The target is a DUF2795 domain-containing protein from Micromonosporaceae, and the sequence used may be a single domain of it. The site is a largely helical surface with an adjoining loop, and the binder is a nanobody of 118 residues.

Target sequence: MAVTDDLRELTEFLDAAYDAQERLSSGDLQRRAIAADLPAEALTRIDALPEGEYAQDEATEALRSL

Starting nanobody: QWQLVESGGGLVQAGGSLRLSCTASGFTFSNYYVGWYRQTAGNEREWVAFITFDGRTLYADSVKGRFTISRDNAKNTVYLQMNSLKPEDTAVYYCAARLPLRPGDMHWGQGTPVTVSS

Backbone model:
Amino acid sequence: MAVTDDLRELTEFLDAAYDAQERLSSGDLQRRAIAADLPAEALTRIDALPEGEYAQDEATEALRSL
Amino acid sequence: QWQLVESGGGLVQAGGSLRLSCTASGFTFSNYYVGWYRQTAGNEREWVAFITFDGRTLYADSVKGRFTISRDNAKNTVYLQMNSLKPEDTAVYYCAARLPLRPGDMHWGQGTPVTVSS
């Protein structure tokens, strides 16, 4: 699986998730990622988010470090 | 029955160090994400440090460079080394564990109090 495809799908996922909401819980993001059937590498990163509430930029930064 | 037990809390002067331990019984930590969280009176619990089952770590900005999380799967234990402690680190510290692909399904310990005096 190409890394570029994983990054694009992760970016599109986050853009869609935050379209109408400024903050989402880690659980909400994780449930949505499972339902969206994301590629394994993207899902693994999102699944590893610590428990908390995230704005899009905060989630992006946490996922970059995971 | 499963249980998480935190230990290592106490009273310490600012600039000092403590090491917290979180030991699991009744289940094996090796497949779990584990995090440390802290709570002060009247406030919501906040995330502090996090370690994946394969050893990747993440820290809250407020503790980066001062706190180190680690795991010893042979001892079924996760540690939080806290250095350069500040009065604002005063809180009850909880460990919590979650399996992959189980969002929100957290196993919590009872907490260990840490007081940092100025």
């Amino acid at each position: 699986m190409a890394v570029t495809d994983d990054l694009r799908e992760l970016t599109e996922f986050l853009d869609a998730a935050y379209d109408a909401q400024e903050r989402l819980s880690s659980g909400d993001l994780q449930r949505r990622a499972i339902a969206a059937d994301l590629p394994a590498e993207a899902l693994t990163r999102i699944d590893a988010l610590p428990e908390g509430e995230y704005a899009q930029d905060e989630a992006t930064e946490a996922l970059r470090s995971l | 029955q499963w249980q998480l037990v935190e230990s290592g809390g106490g009273l310490v002067q600012a600039g000092g160090s403590l090491r917290l331990s979180c030991t699991a019984s009744g289940f094996t930590f090796s497949n779990y994400y584990v995090g440390w969280y802290r709570q002060t009176a009247g406030n919501e619990r906040e995330w502090v440090a996090f370690i994946t089952f394969d050893g990747r770590t993440l820290y809250a900005d407020s503790v980066k460079g001062r706190f180190t999380i680690s795991r010893d799967n042979a001892k079924n234990t996760v540690y939080l080394q806290m250095n350069s402690l500040k009065p604002e680190d005063t809180a009850v510290y909880y460990c919590a564990a979650r399996l992959p692909l189980r969002p929100g399904d957290m196993h919590w310990g009872q907490g260990t109090p840490v007081t940092v005096s100025s």

Residues are numbered sequentially along each chain, with no antibody numbering scheme. The structures and outcomes all come from a structure prediction model, so any effect on binding is a plausible estimate and has not been measured.

On the target, the helices present Gly27, Gln30, Arg31, Ile34, Leu43, Asp47, Ala48 and Ala62, the loop presents Pro50, Glu51 and Tyr54, and Leu66 ends the chain. The starting nanobody meets target Asp47 with Tyr33 from CDR1 and with Arg98 and Leu101 from CDR3. Its framework residues Tyr37 and Trp47 face the target loop, together with Phe50 and Leu58 from CDR2. Each trial alters the best design so far, called the incumbent, and is compared with it.

## Trial 1: F29L and M106T

With F29L and M106T, the design ranks better than the start. In CDR3, Met106 only rests against target Glu51, whereas Thr106 keeps that contact and adds a hydrogen bond, as suits a hydroxyl beside an acidic residue. Position 29 in CDR1 has no consistent target contact as either phenylalanine or leucine. Neither change can be credited separately, and both pass into the new incumbent.

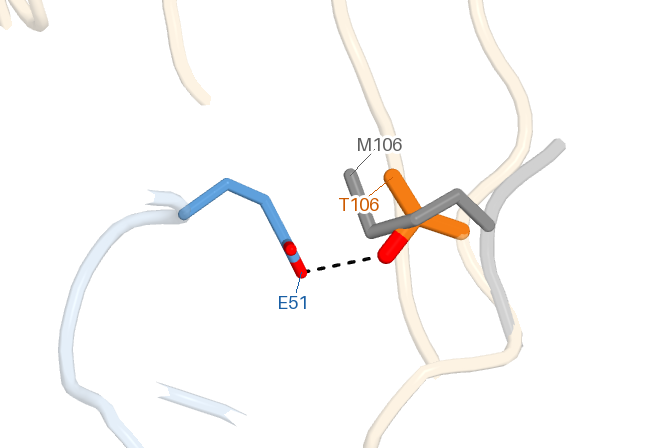
M106T beside target Glu51, with the old side chain in gray, the new one in orange and the target residue in blue. Each close-up shows one of several predicted models, with close polar atoms joined by dashes; the description keeps to bonds found in a majority of the models.

## Trial 2: T52M and R98N

The pair T52M and R98N scores far below the incumbent. Binder Arg98 forms salt bridges with target Asp47 and Glu51 and a hydrogen bond to the Asp47 backbone, while Thr52 in CDR2 only grazes target Ala48. The variant cannot be placed reliably on the target. Losing arginine's charge and reach is a likely cause, although the larger methionine may contribute.

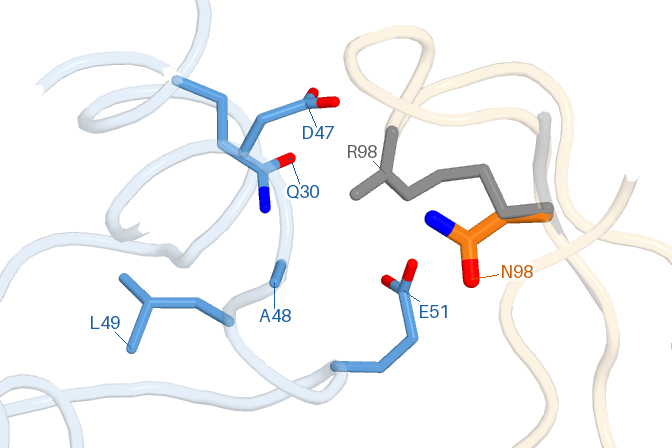
R98N overlaid on the earlier design's pose, with target Gln30, Asp47, Ala48, Leu49 and Glu51.

## Trial 3: Y33F and P100I

Combining Y33F with P100I ranks far worse, and no dependable pose emerges. In the incumbent, Tyr33 lies against target Asp47 and Ala48 and hydrogen-bonds to Asp47, which Pro100 in CDR3 touches only lightly. Phenylalanine keeps the ring but lacks the hydroxyl, and isoleucine removes proline's restraint on the backbone. Either could account for the loss.

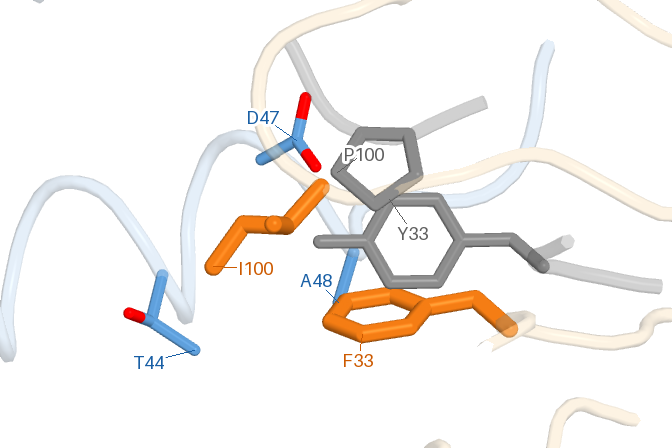
Y33F and P100I near target Thr44, Asp47 and Ala48.

## Trial 4: G104D

G104D ranks about level with the incumbent. Gly104 in CDR3 has no lasting contact with the target, whereas Asp104 lies against target Arg31 and forms a salt bridge with it. The charges are complementary, but the cost of drawing them out of water may offset their attraction. The incumbent keeps its glycine.

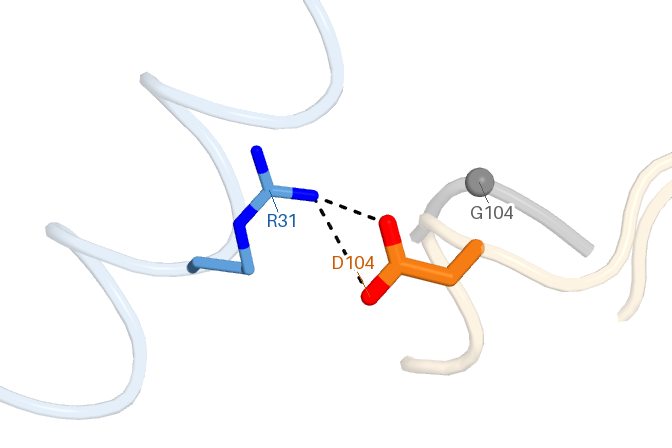
G104D beside target Arg31.

## Trial 5: P100F

On its own, P100F scores far below the incumbent. Binder Pro100 makes only marginal contact with target Asp47, yet the phenylalanine variant has no reliable placement, so direct contacts do not explain the result. Proline may help shape CDR3 between Arg98 and Leu101, or a bulky nonpolar ring may be hard to accommodate here.

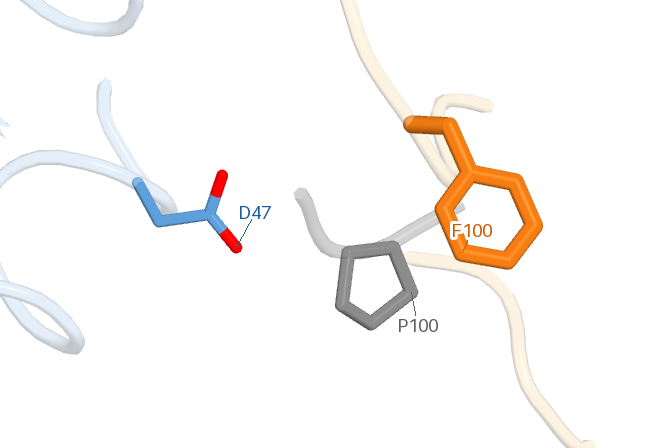
P100F superimposed on the earlier design's pose, next to target Asp47.

## Trial 6: R56M and T106I

Together, R56M and T106I leave the ranking essentially unchanged. In CDR2, the hydrogen bond from Arg56 to the backbone of target Leu66 gives way to methionine packing against that residue. Binder Ile106 still touches target Glu51 but loses threonine's hydrogen bond. Both bonds appear dispensable, unless opposing effects of the two changes cancel. Neither change is kept.

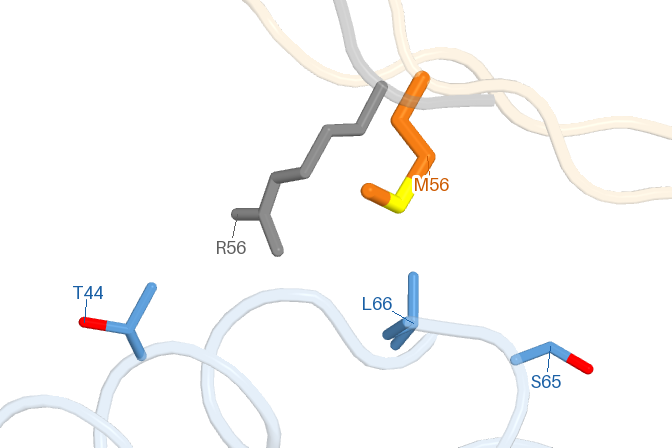
R56M with target Thr44, Ser65 and Leu66.

## Trial 7: P100L

P100L ranks far worse than the incumbent. As with phenylalanine, replacing a proline that merely brushes target Asp47 leaves the complex without a trustworthy pose. The problem therefore extends beyond aromatic rings, and larger hydrophobic residues here may disturb how CDR3 presents the neighboring side chains.

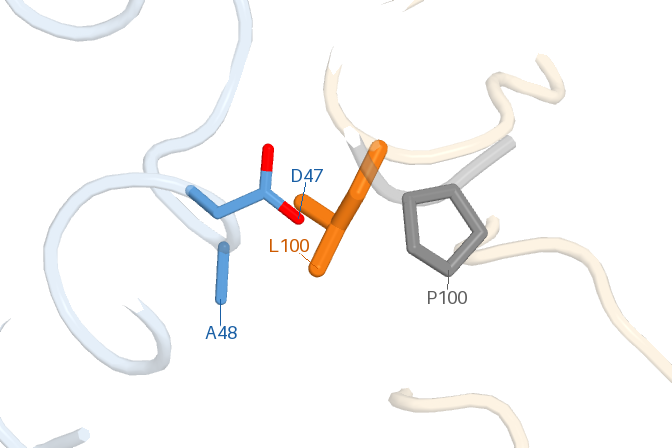
P100L laid over the earlier design's pose, with target Asp47 and Ala48.

## Trial 8: Y33T

The single change Y33T scores far below the incumbent and yields no convincing pose. Threonine retains a hydroxyl, but it is probably too short to reproduce tyrosine's hydrogen bond to target Asp47. It also has no ring to lay across Asp47 and Ala48. A hydroxyl alone is evidently insufficient at this CDR1 position.

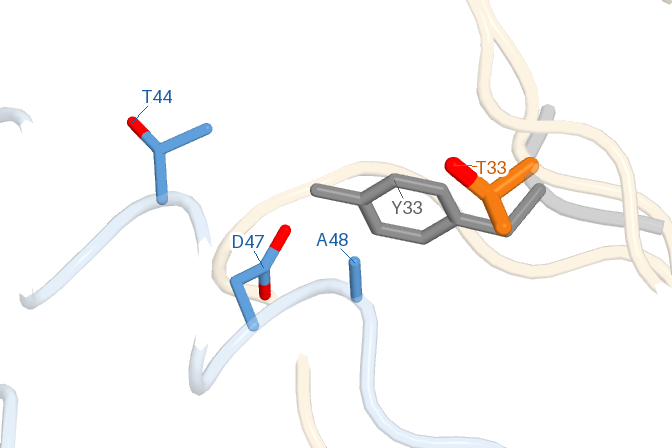
Y33T near target Thr44, Asp47 and Ala48.

## Trial 9: L101G and P103R

The variant carrying L101G and P103R ranks far worse. In the incumbent's CDR3, Leu101 sits against target Ile34, Leu43 and Asp47, with a hydrogen bond from its backbone to Asp47, while Pro103 covers target Gly27, Gln30, Arg31 and Ile34. The variant has no reliable pose. Glycine removes a hydrophobic side chain, and arginine brings bulk and positive charge toward target Arg31, so either could be responsible.

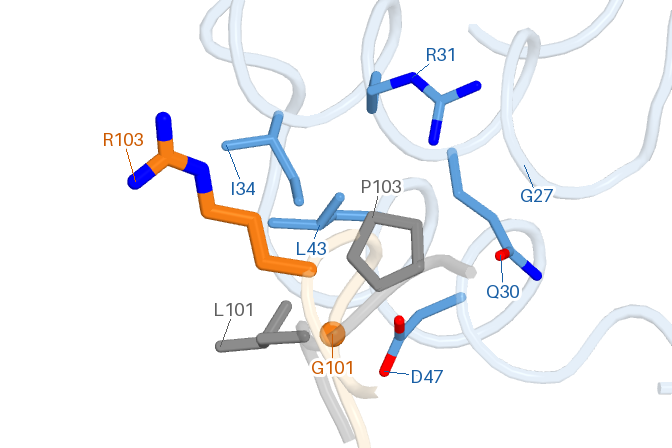
L101G and P103R overlaid on the earlier design's pose, with target Gly27, Gln30, Arg31, Ile34, Leu43 and Asp47.

## Trial 10: F50I

F50I scores far above the incumbent. Phe50 in CDR2 contacts target Ala48 and Pro50, whereas Ile50 keeps only the contact with Pro50. Elsewhere, binder Leu58 gains packing against target Ala62, and binder Leu101 loses its packing against Asp47. The smaller, branched side chain may let the surfaces settle together more comfortably, although the contacts alone do not explain so large a gain. F50I joins F29L and M106T in the new incumbent.

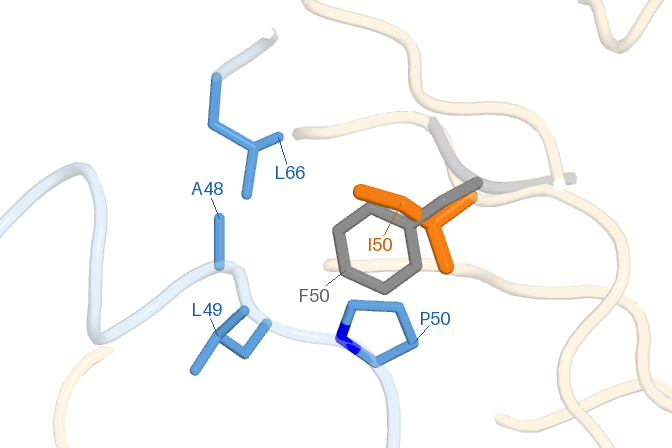
F50I among target Ala48, Leu49, Pro50 and Leu66.

## Trial 11: Y33H and P100R

Y33H with P100R ranks worse than the new incumbent. Binder His33 preserves the hydrogen bond to target Asp47 and the packing against Asp47 and Ala48, and Arg100, like proline, only skims Asp47. Binder Arg98 gains a salt bridge to target Glu51, Leu101 trades packing against target Ile34 for Asp47, and Tyr37 loses touch with target Pro50.

The lost nonpolar contacts may explain the decline, which cannot be assigned to either change. Because a pose survives, a polar ring seems able to imitate tyrosine at position 33, and proline at 100 is not strictly required for placement.

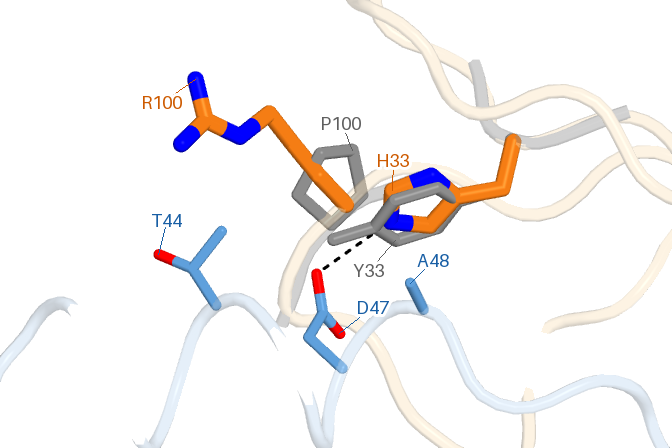
Y33H and P100R beside target Thr44, Asp47 and Ala48.

## Trial 12: R98N

Made alone, R98N scores far below the incumbent. Binder Arg98 holds target Asp47 through both a salt bridge and a hydrogen bond to its backbone, and with the short, neutral asparagine no dependable pose is found. This change is thus damaging even without T52M, which suggests that the acidic patch calls for a long, positively charged partner.

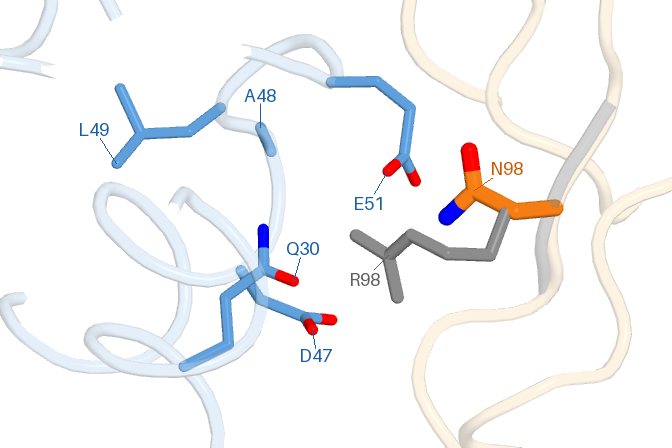
R98N superimposed on the earlier design's pose, with target Gln30, Asp47, Ala48, Leu49 and Glu51.

## Trial 13: Y33V and R98I

With Y33V and R98I, the design ranks far worse and cannot be positioned with confidence. Both binder side chains that hydrogen-bond to target Asp47 become nonpolar, which would deprive its carboxylate of partners. The result agrees with the single changes at these positions, though it does not show how much each contributes.

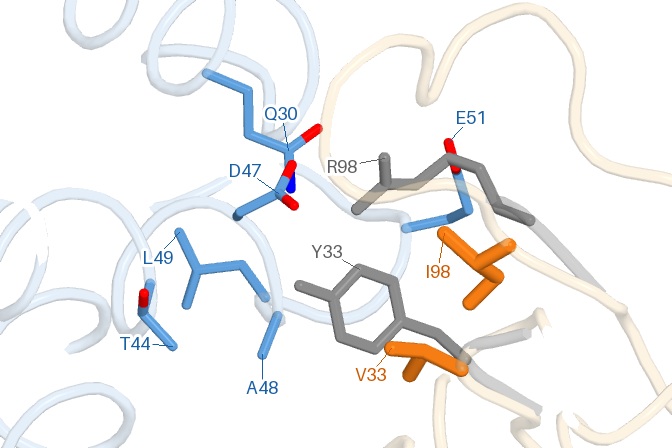
Y33V and R98I laid over the earlier design's pose, with target Gln30, Thr44, Asp47, Ala48, Leu49 and Glu51.

## Trial 14: P103E and G104T

P103E combined with G104T scores far below the incumbent. Binder Pro103 fits against target Gln30, Arg31 and Ile34, whereas Glu103 makes no stable contact, despite a charge that could pair with Arg31. Position 104 has no consistent contact before or after. Binder Tyr37 and Trp108 also lose their packing against target Pro50 and Glu51, respectively, while Leu101 regains it against Asp47. Loss of the proline's fit is a plausible cause, but replacing the flexible glycine could also distort the loop.

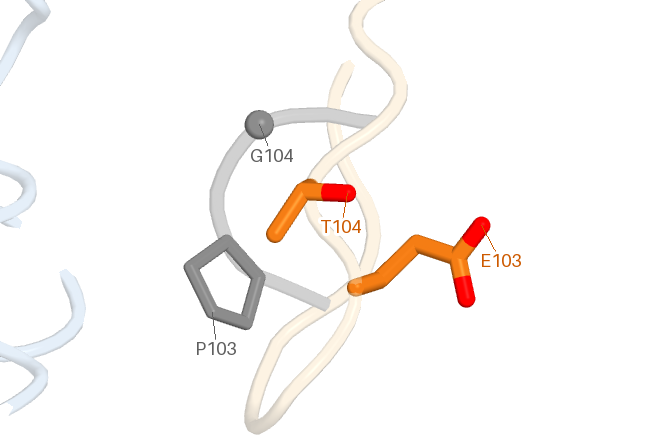
P103E and G104T, with the old binder laid onto the new pose and no target residue near enough to be drawn.

## Trial 15: T106N

T106N scores on a par with the incumbent. Like threonine, binder Asn106 touches target Glu51 and hydrogen-bonds to it, so the two small polar residues appear interchangeable here. Binder Arg98 also gains a salt bridge to Glu51, with no net benefit. Thr106 stays.

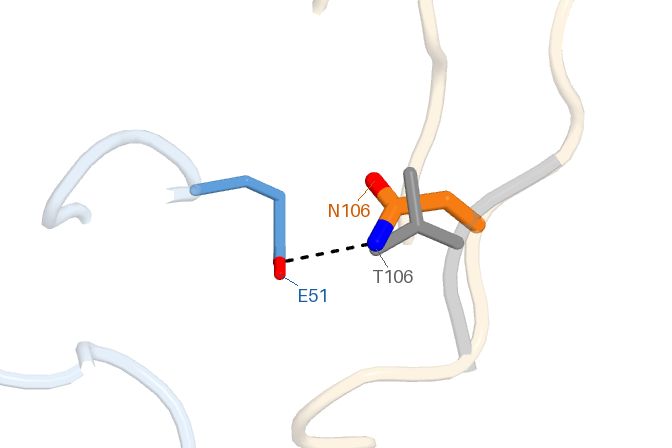
T106N beside target Glu51.

## Trial 16: L58V

L58V ranks far worse than the incumbent. Leu58 in CDR2 spans target Pro50, Ala62 and Leu66. Valine keeps Pro50 and Leu66 but meets Ser65 in place of Ala62, and binder Tyr37 loses its contact with Pro50. Since both side chains are hydrophobic, the loss probably reflects shape, with the shorter valine filling this patch less well.

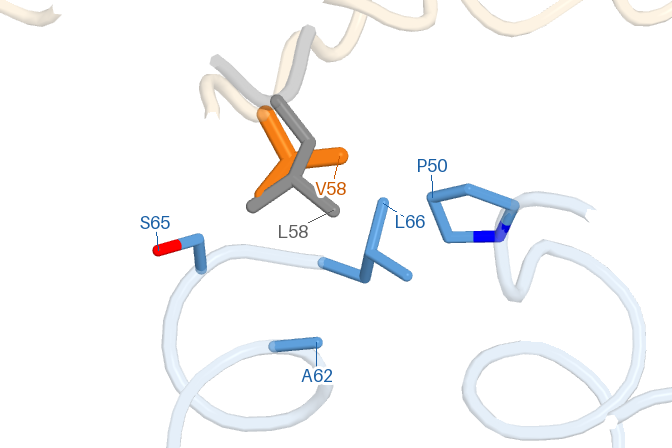
L58V with target Pro50, Ala62, Ser65 and Leu66.

## The final design

The best design overall is the incumbent from trial 10, which carries F29L, F50I and M106T. It ranks far better than the start, and its interface is predicted with confidence.

Final sequence: QWQLVESGGGLVQAGGSLRLSCTASGFTLSNYYVGWYRQTAGNEREWVAIITFDGRTLYADSVKGRFTISRDNAKNTVYLQMNSLKPEDTAVYYCAARLPLRPGDTHWGQGTPVTVSS

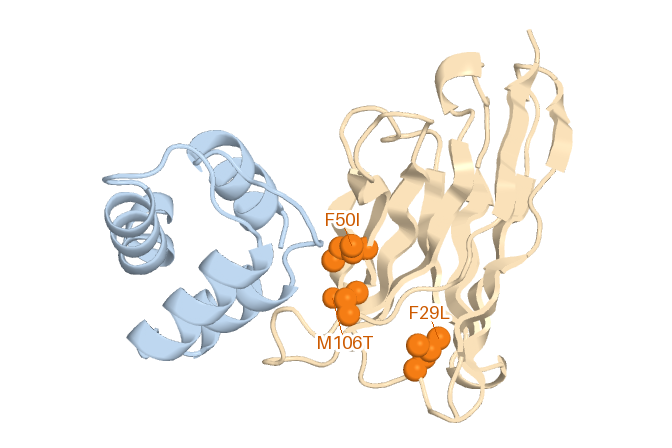
The whole final complex, with the target in pale blue, the binder in pale orange and the side chains that differ from the start as orange spheres.

## What the target wants from a binder

The predictions favor a binder that surrounds target Asp47 with polar partners. This means the long, positive Arg98 and a hydrogen-bonding ring at position 33, preferably tyrosine, supported by the backbone of Leu101. Nearby, the favored designs keep the nonpolar Leu101 and Pro103 against the helical surface around target Ile34, although the evidence for those two comes only from paired changes.

Around target Pro50, the predictions favor hydrophobic side chains of the appropriate shape: isoleucine over phenylalanine at binder position 50, and leucine over valine at 58. Framework Tyr37, Trp47 and Trp108 also contact the target loop in the final model, but no trial varies them. Binder positions 56, 104 and 106 appear more tolerant, and either threonine or asparagine at 106 suits target Glu51.

The changes to avoid, by these predictions, are short or nonpolar replacements at binder positions 33 and 98, bulky hydrophobic residues in place of Pro100, and the loss of packing at 58, 101 or 103. An extra salt bridge does not by itself improve predicted binding, and the clearest gain comes from reshaping a hydrophobic side chain already in the interface.